Q: A leucine sits in a loop of the target, a DUF4054 domain-containing protein from Acinetobacter. What surrounds it, and how does this 79-residue minibinder meet it?

Target: MNQESIMKVYEVGAFEKYEEGFHAFYRTLDKAKALRLCEKVQEHMLKIPKIDLSASDEEYKAHMEVCALTDKEFKNSTGVDLSLSDYANGFYEIQVHGFDLD

Starting binder: MELIATLPKGTKLYRAESGLYYAAVEDEDGNVTWYAFNRKGDLIDELTQEPVPAEKAKFLSPHDLWRIKMLIRLHRAQQ

Predicted complex (target, then binder):
Amino acid sequence: MNQESIMKVYEVGAFEKYEEGFHAFYRTLDKAKALRLCEKVQEHMLKIPKIDLSASDEEYKAHMEVCALTDKEFKNSTGVDLSLSDYANGFYEIQVHGFDLD
Amino acid sequence: MELIATLPKGTKLYRAESGLYYAAVEDEDGNVTWYAFNRKGDLIDELTQEPVPAEKAKFLSPHDLWRIKMLIRLHRAQQ
């Protein structure tokens, strides 16, 4: 009764390293699905190259095209619509958080 | 306000005591347009402090909006 009355929800999200905030972008009751999505986010974030603040407008445009293609590939693979460039700058860590629903 | 950066095209980024950030863009006639940003680097309406679409920043390119967001995050990381 008591064990089975507690439903756990798993959030996949971005933890902001310097302000200690968690920003969930996906929720599921399936822990394995949350973990797989977390790995897929991290995998696809690695495909986004670094870009310097001094980059030219042409370099920036090319960078944003790479980001858009990566987001499309991620959505095709996972079904989740996410702008990976929002989190692929070293200020976030992708995490899975579990909590109880009452 | 504290000046924290000058962008390559001359836009100046400031931090106010409120914790908000402000970009000052000067046009050819010397008119200065101010844009407000929250701690996450999102463009906001200063009165409501709610995020607004990037298209509302008519004098900031998408590239400069990106620079501002990164500069705000860097500034916070050094605090």

A: That is Leu53, which the binder's helix meets with Trp66, Met70 and Leu71. The target also offers aromatic Tyr18, Tyr60, Phe91 and Tyr92, and acidic Glu16, Glu19 and Asp57. Every structure here, and every gain, loss or tie, is computed rather than measured. Each variant is compared with the parent sequence, meaning the best design so far.

Q: Binder Lys40, in a loop, has no steady target contact. Is the K40R variant predicted to bind worse?

A: No, about equally. Arginine finds no lasting partner either, and the substitution is not kept.

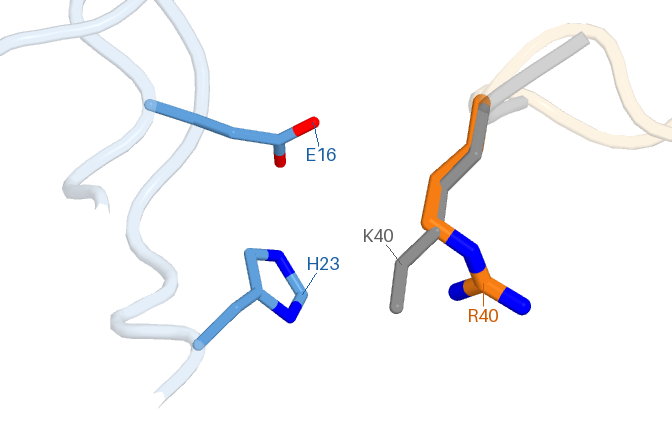
K40R near target Glu16 and His23, with the old side chain gray, the new one orange and target residues blue. In every panel, a dashed line is a polar contact in that particular model; the text counts only contacts that most of the models share.

Q: Does pairing K40R with K69H, at a helix position also without steady contact, leave the target bound more firmly?

A: Yes, more firmly in the prediction, and both are kept. Arg40 now forms a salt bridge with target Glu16, binder Arg73 replaces Arg76 as another Glu16 partner, and Met70 reaches target Phe91. Since K40R alone is neutral, His69 seems to matter, perhaps indirectly, as it makes no steady contact itself.

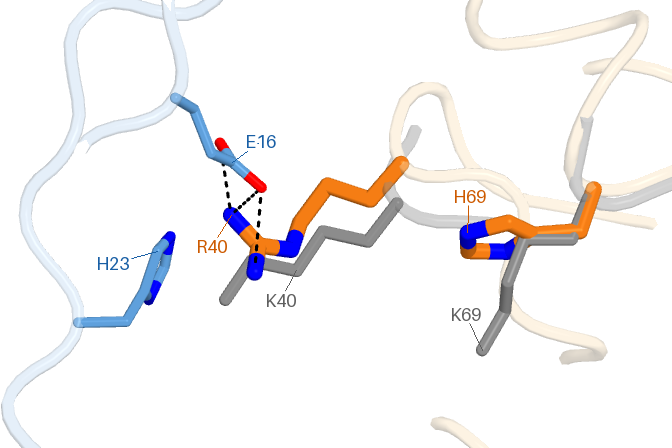
K40R and K69H, with target Glu16 and His23.

Q: Binder Lys9 pairs with target Asp57, Arg40 with Glu16, and Arg67 hydrogen-bonds to the backbone of Leu53 and Ala55. Do K9R, R40E and R67Q together favour binding?

A: They disfavour it in the model and are dropped. The binder sits differently, with Arg9 against Glu16 and Glu19, while Glu40 and Gln67 hold nothing steadily. A glutamate may be unwelcome near the acidic patch, but the three effects cannot be separated.

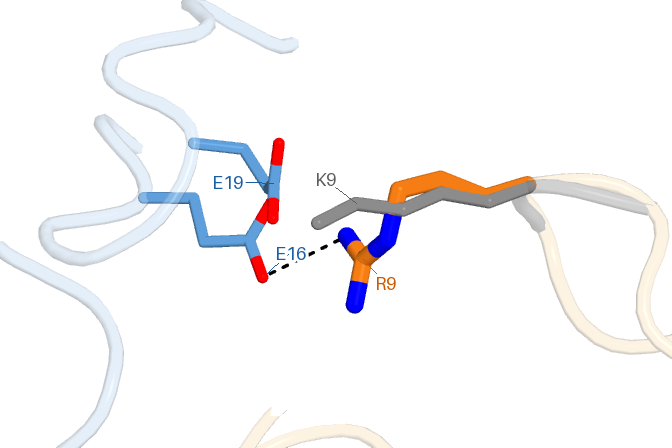
K9R with target Glu16 and Glu19, the old binder laid onto the new pose.

Q: Arg76, on the binder's helix, forms a salt bridge with target Glu19. If the parent sequence acquires R76K, which way does predicted binding move?

A: Probably nowhere, so Arg76 stays. Lysine keeps the bridge and lies against Glu19, suggesting that either positive side chain serves.

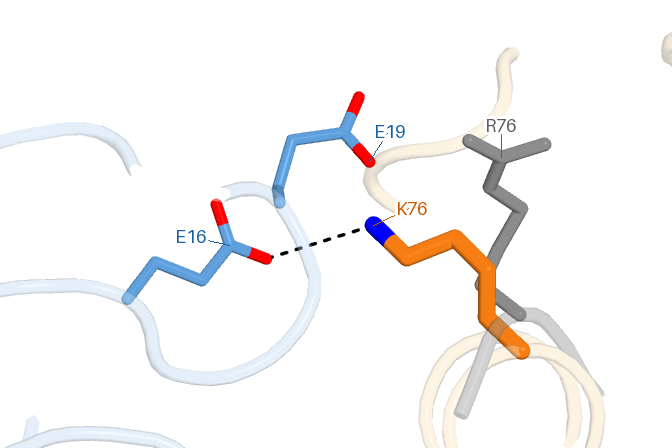
R76K with target Glu16 and Glu19.

Q: R67I replaces the helix arginine that hydrogen-bonds to the target backbone at Leu53 and Ala55. Should I worry about binding?

A: No, it is predicted to improve, and Ile67 is kept. Isoleucine only grazes Leu53, while Arg40 gains a hydrogen bond to the backbone of target Glu20. A compact nonpolar residue may suit the edge of this hydrophobic patch, though such light contact hardly explains the gain.

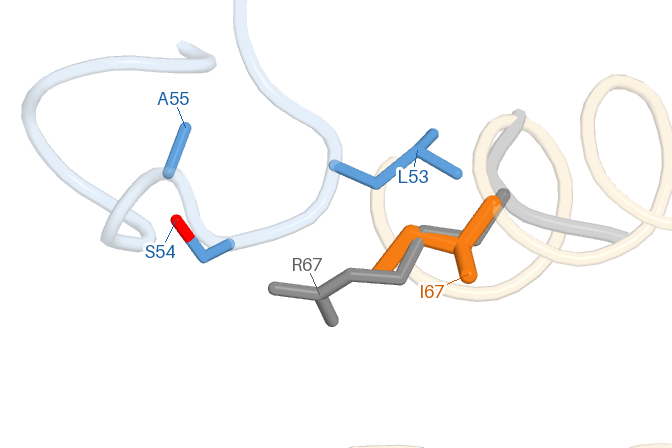
R67I with target Leu53, Ser54 and Ala55.

Q: Binder loop residues Glu17 and Leu47 have no steady target contact. Is the E17D, L47D variant expected to bind worse?

A: Yes, worse, and it is set aside. Neither aspartate engages the target, but Arg40 loses its bond to Glu20. The binder's loops may shift, or the added negative charge may suit this acidic site poorly.

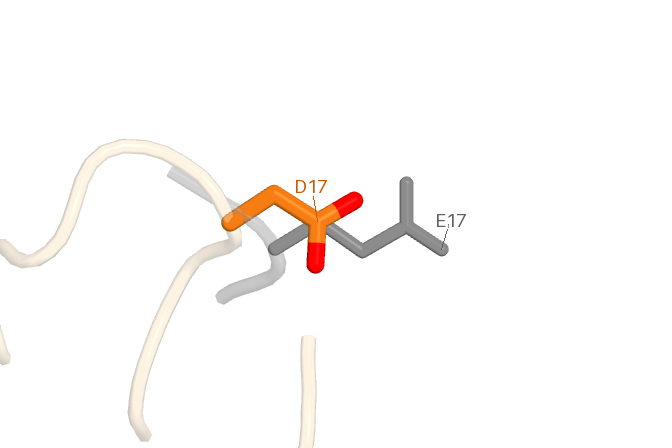
E17D, with no target residue close enough to draw.

Q: Binder loop residue Arg39 pairs with target Glu19, while helix residues Ile68 and Gln78 lack steady contacts. Do R39G, I68V and Q78A together give a firmer hold?

A: Yes, the predicted hold is firmer, and all three join the parent sequence. Gly39 merely brushes Glu19, and Val68 and Ala78 stay uninvolved. The contacts don't explain the gain or single out a substitution, but that salt bridge appears dispensable here.

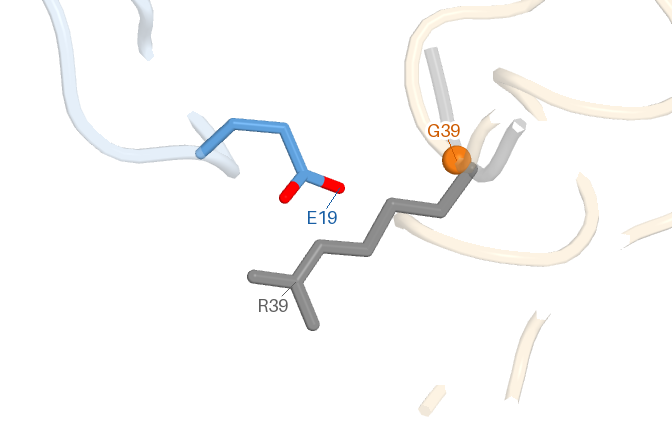
R39G with target Glu19.

Q: His63, on the binder's helix, now hydrogen-bonds to target Asp57 and the Ala55 backbone, and rests against Tyr60. Does H63N favour or disfavour binding?

A: It strongly disfavours predicted binding, and no reliable bound arrangement emerges. Asparagine can hydrogen-bond, but probably lacks the reach and ring surface to serve all three partners.

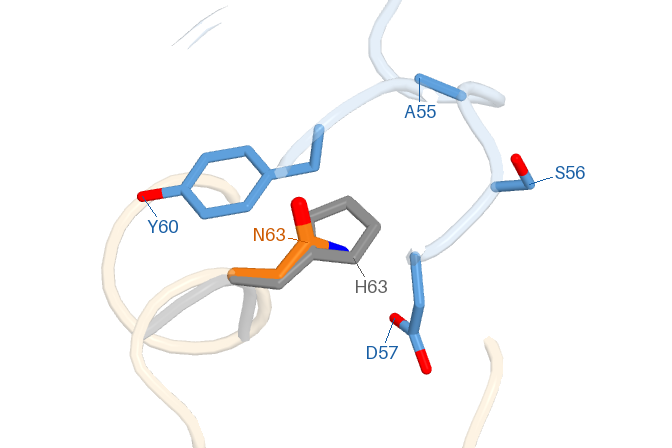
H63N laid onto the earlier design's pose, with target Ala55, Ser56, Asp57 and Tyr60.

Q: Suppose that histidine becomes tyrosine instead, with H63Y. Which direction does binding move?

A: Steeply downward in the prediction, again without a trustworthy placement. A ring alone seems insufficient: tyrosine is longer and lacks histidine's ring nitrogens. His63 stays, apparently needed for both its size and its bonding geometry.

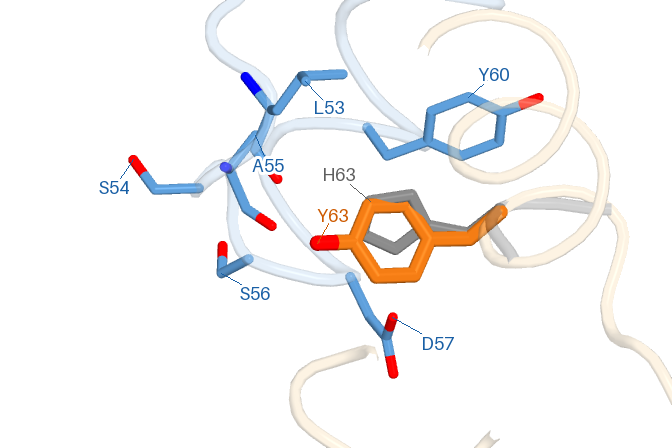
H63Y laid onto the earlier design's pose, with target Leu53, Ser54, Ala55, Ser56, Asp57 and Tyr60.

Q: Binder Leu71 lies against target Leu53. Might L71F wreck binding?

A: Yes, binding is predicted to worsen greatly, so Leu71 remains. Phenylalanine still meets Leu53, so the contacts don't explain the drop. Its rigid, bulkier ring may fit less well.

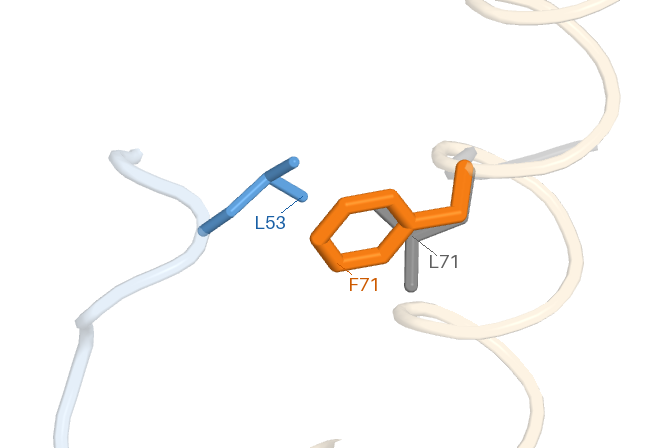
L71F with target Leu53.

Q: On the binder's helix, Ile67 grazes target Leu53, Leu71 presses against it, and Ala77 meets Tyr18. Is a variant with I67F, L71G and A77L predicted to bind worse?

A: Yes, far worse, with no dependable docking, and it is discarded. Glycine removes a hydrophobic side chain and can destabilise a helix, while the two larger residues could crowd the interface. Any of them might be responsible.

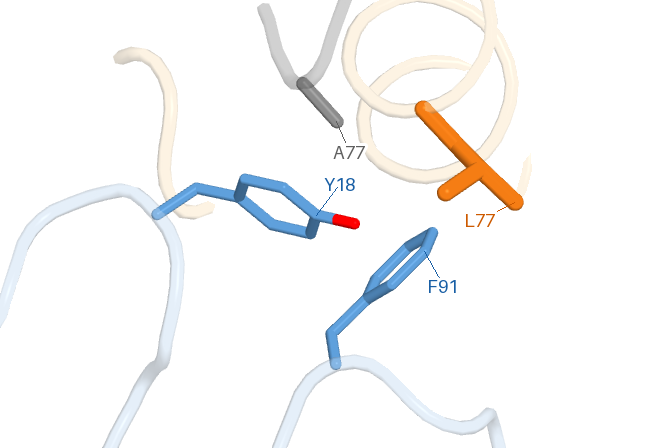
A77L with target Tyr18 and Phe91.

Q: Binder Lys58, in a loop, and His69 have no steady contacts, while His63 holds target Ala55, Asp57 and Tyr60. Do K58E, H63N and H69K leave the target bound more firmly?

A: No, far less firmly in the model, which cannot settle on a complex. None is kept. H63N does as much alone, so this says little about the other two.

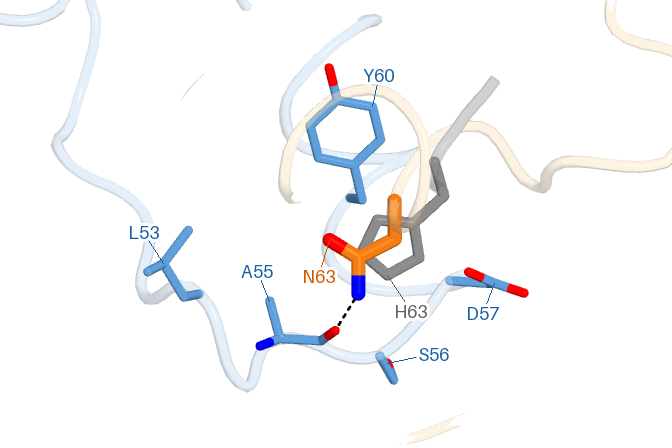
H63N with target Leu53, Ala55, Ser56, Asp57 and Tyr60.

Q: Binder Leu74 sits against target Phe91, and Ala77 against Tyr18. Comment on whether L74Q with A77R favours binding.

A: The pair heavily disfavours predicted binding and is dropped. Gln74 only skims Leu53 and Phe91, while Arg77 lies across Tyr18 and Phe91. Arg40 now leans on Glu20 but loses both its hydrogen bond there and its Glu16 salt bridge. Poorer hydrophobic cover and crowding by arginine are both plausible causes.

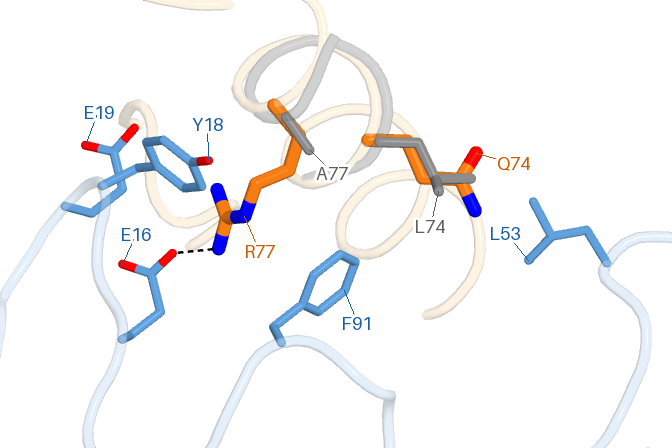
A77R and L74Q, with target Glu16, Tyr18, Glu19, Leu53 and Phe91.

Q: Met70, in the binder's helix, now spans target Leu53, Asn89 and Phe91. Where does M70L send binding?

A: Sharply downward, the model suggests. Leucine retains only Leu53. It is also hydrophobic, but its shorter, branched shape probably cannot reach the other two.

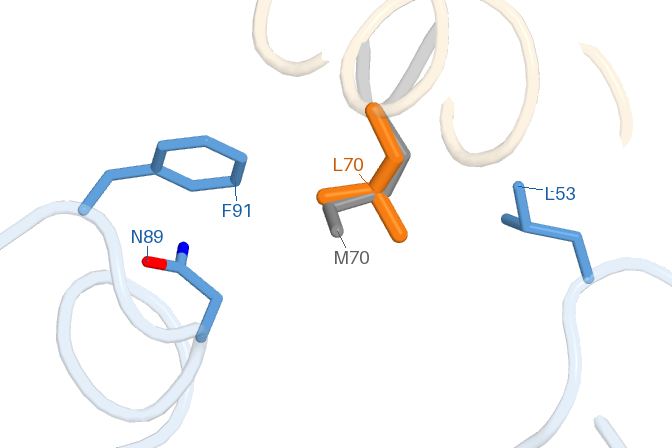
M70L with target Leu53, Asn89 and Phe91.

Q: Should I worry about M70N, at that same methionine?

A: Yes, predicted binding is much worse. Asparagine likewise touches only Leu53. With a polar and a nonpolar replacement losing the same partners, methionine's flexible length looks important, and it stays.

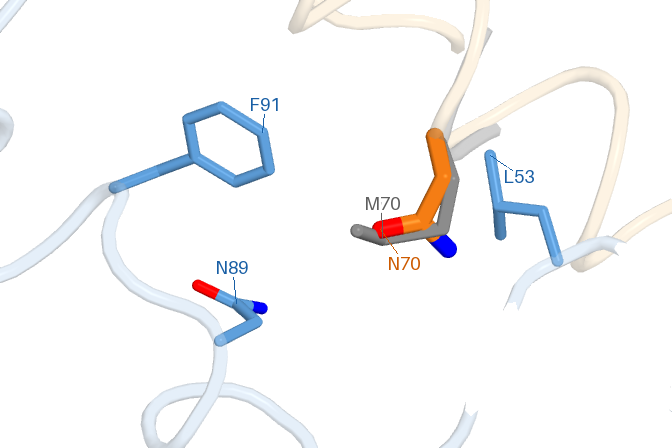
M70N with target Leu53, Asn89 and Phe91.

Q: Pro62, near the start of the binder's helix, now only brushes target Tyr60. Is the P62A variant expected to bind worse?

A: No, about equally, and Pro62 is retained. Alanine makes the same glancing contact, so the proline ring seems to add little.

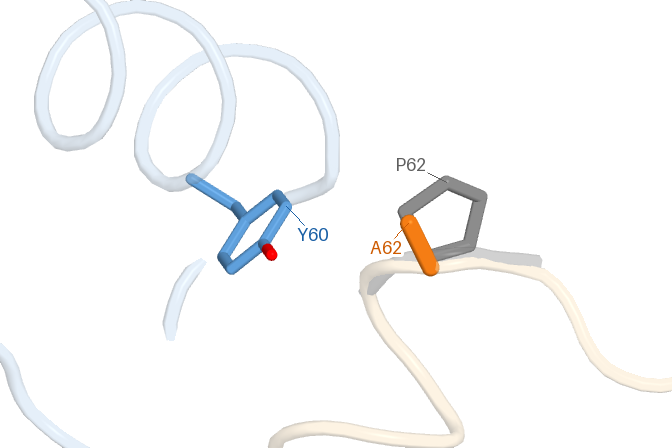
P62A with target Tyr60.

Q: Which design comes out best overall?

A: The one carrying R39G, K40R, R67I, I68V, K69H and Q78A. It is predicted to bind far better than the start, with a confidently modelled interface.

Final binder: MELIATLPKGTKLYRAESGLYYAAVEDEDGNVTWYAFNGRGDLIDELTQEPVPAEKAKFLSPHDLWIVHMLIRLHRAAQ

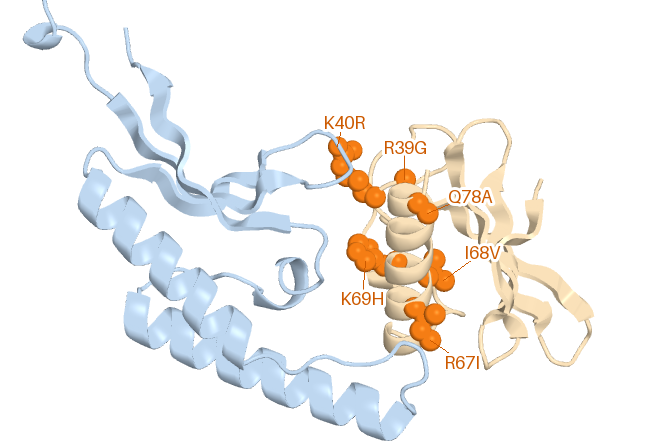
The final complex, target pale blue and binder pale orange, with side chains that differ from the start as orange spheres.

Q: What does this target want from a binder?

A: The predictions favour a closely fitted, largely hydrophobic helix face. On the binder, that means long, flexible Met70 across target Leu53, Asn89 and Phe91, Leu71 against Leu53, and nonpolar Ile67 at the edge. Histidine is favoured at 63, joining Ala55, Asp57 and Tyr60. Leu74 on Phe91 and small Ala77 on Tyr18 are worth preserving, though they change only in combinations. Trp66 covers Ile51, Leu53 and Tyr60, but is never varied.

Around this face, the models favour positive side chains opposite the target's acids: Lys9 at Asp57, Arg40 and Arg73 at Glu16, and arginine or lysine at 76 for Glu19. Arg73 also meets Phe91 and Tyr92, and His69 seems to help indirectly alongside Arg40. The predictions argue against replacing His63, shortening Met70 or enlarging Leu71, and more tentatively against adding acidic residues to the binder's loops.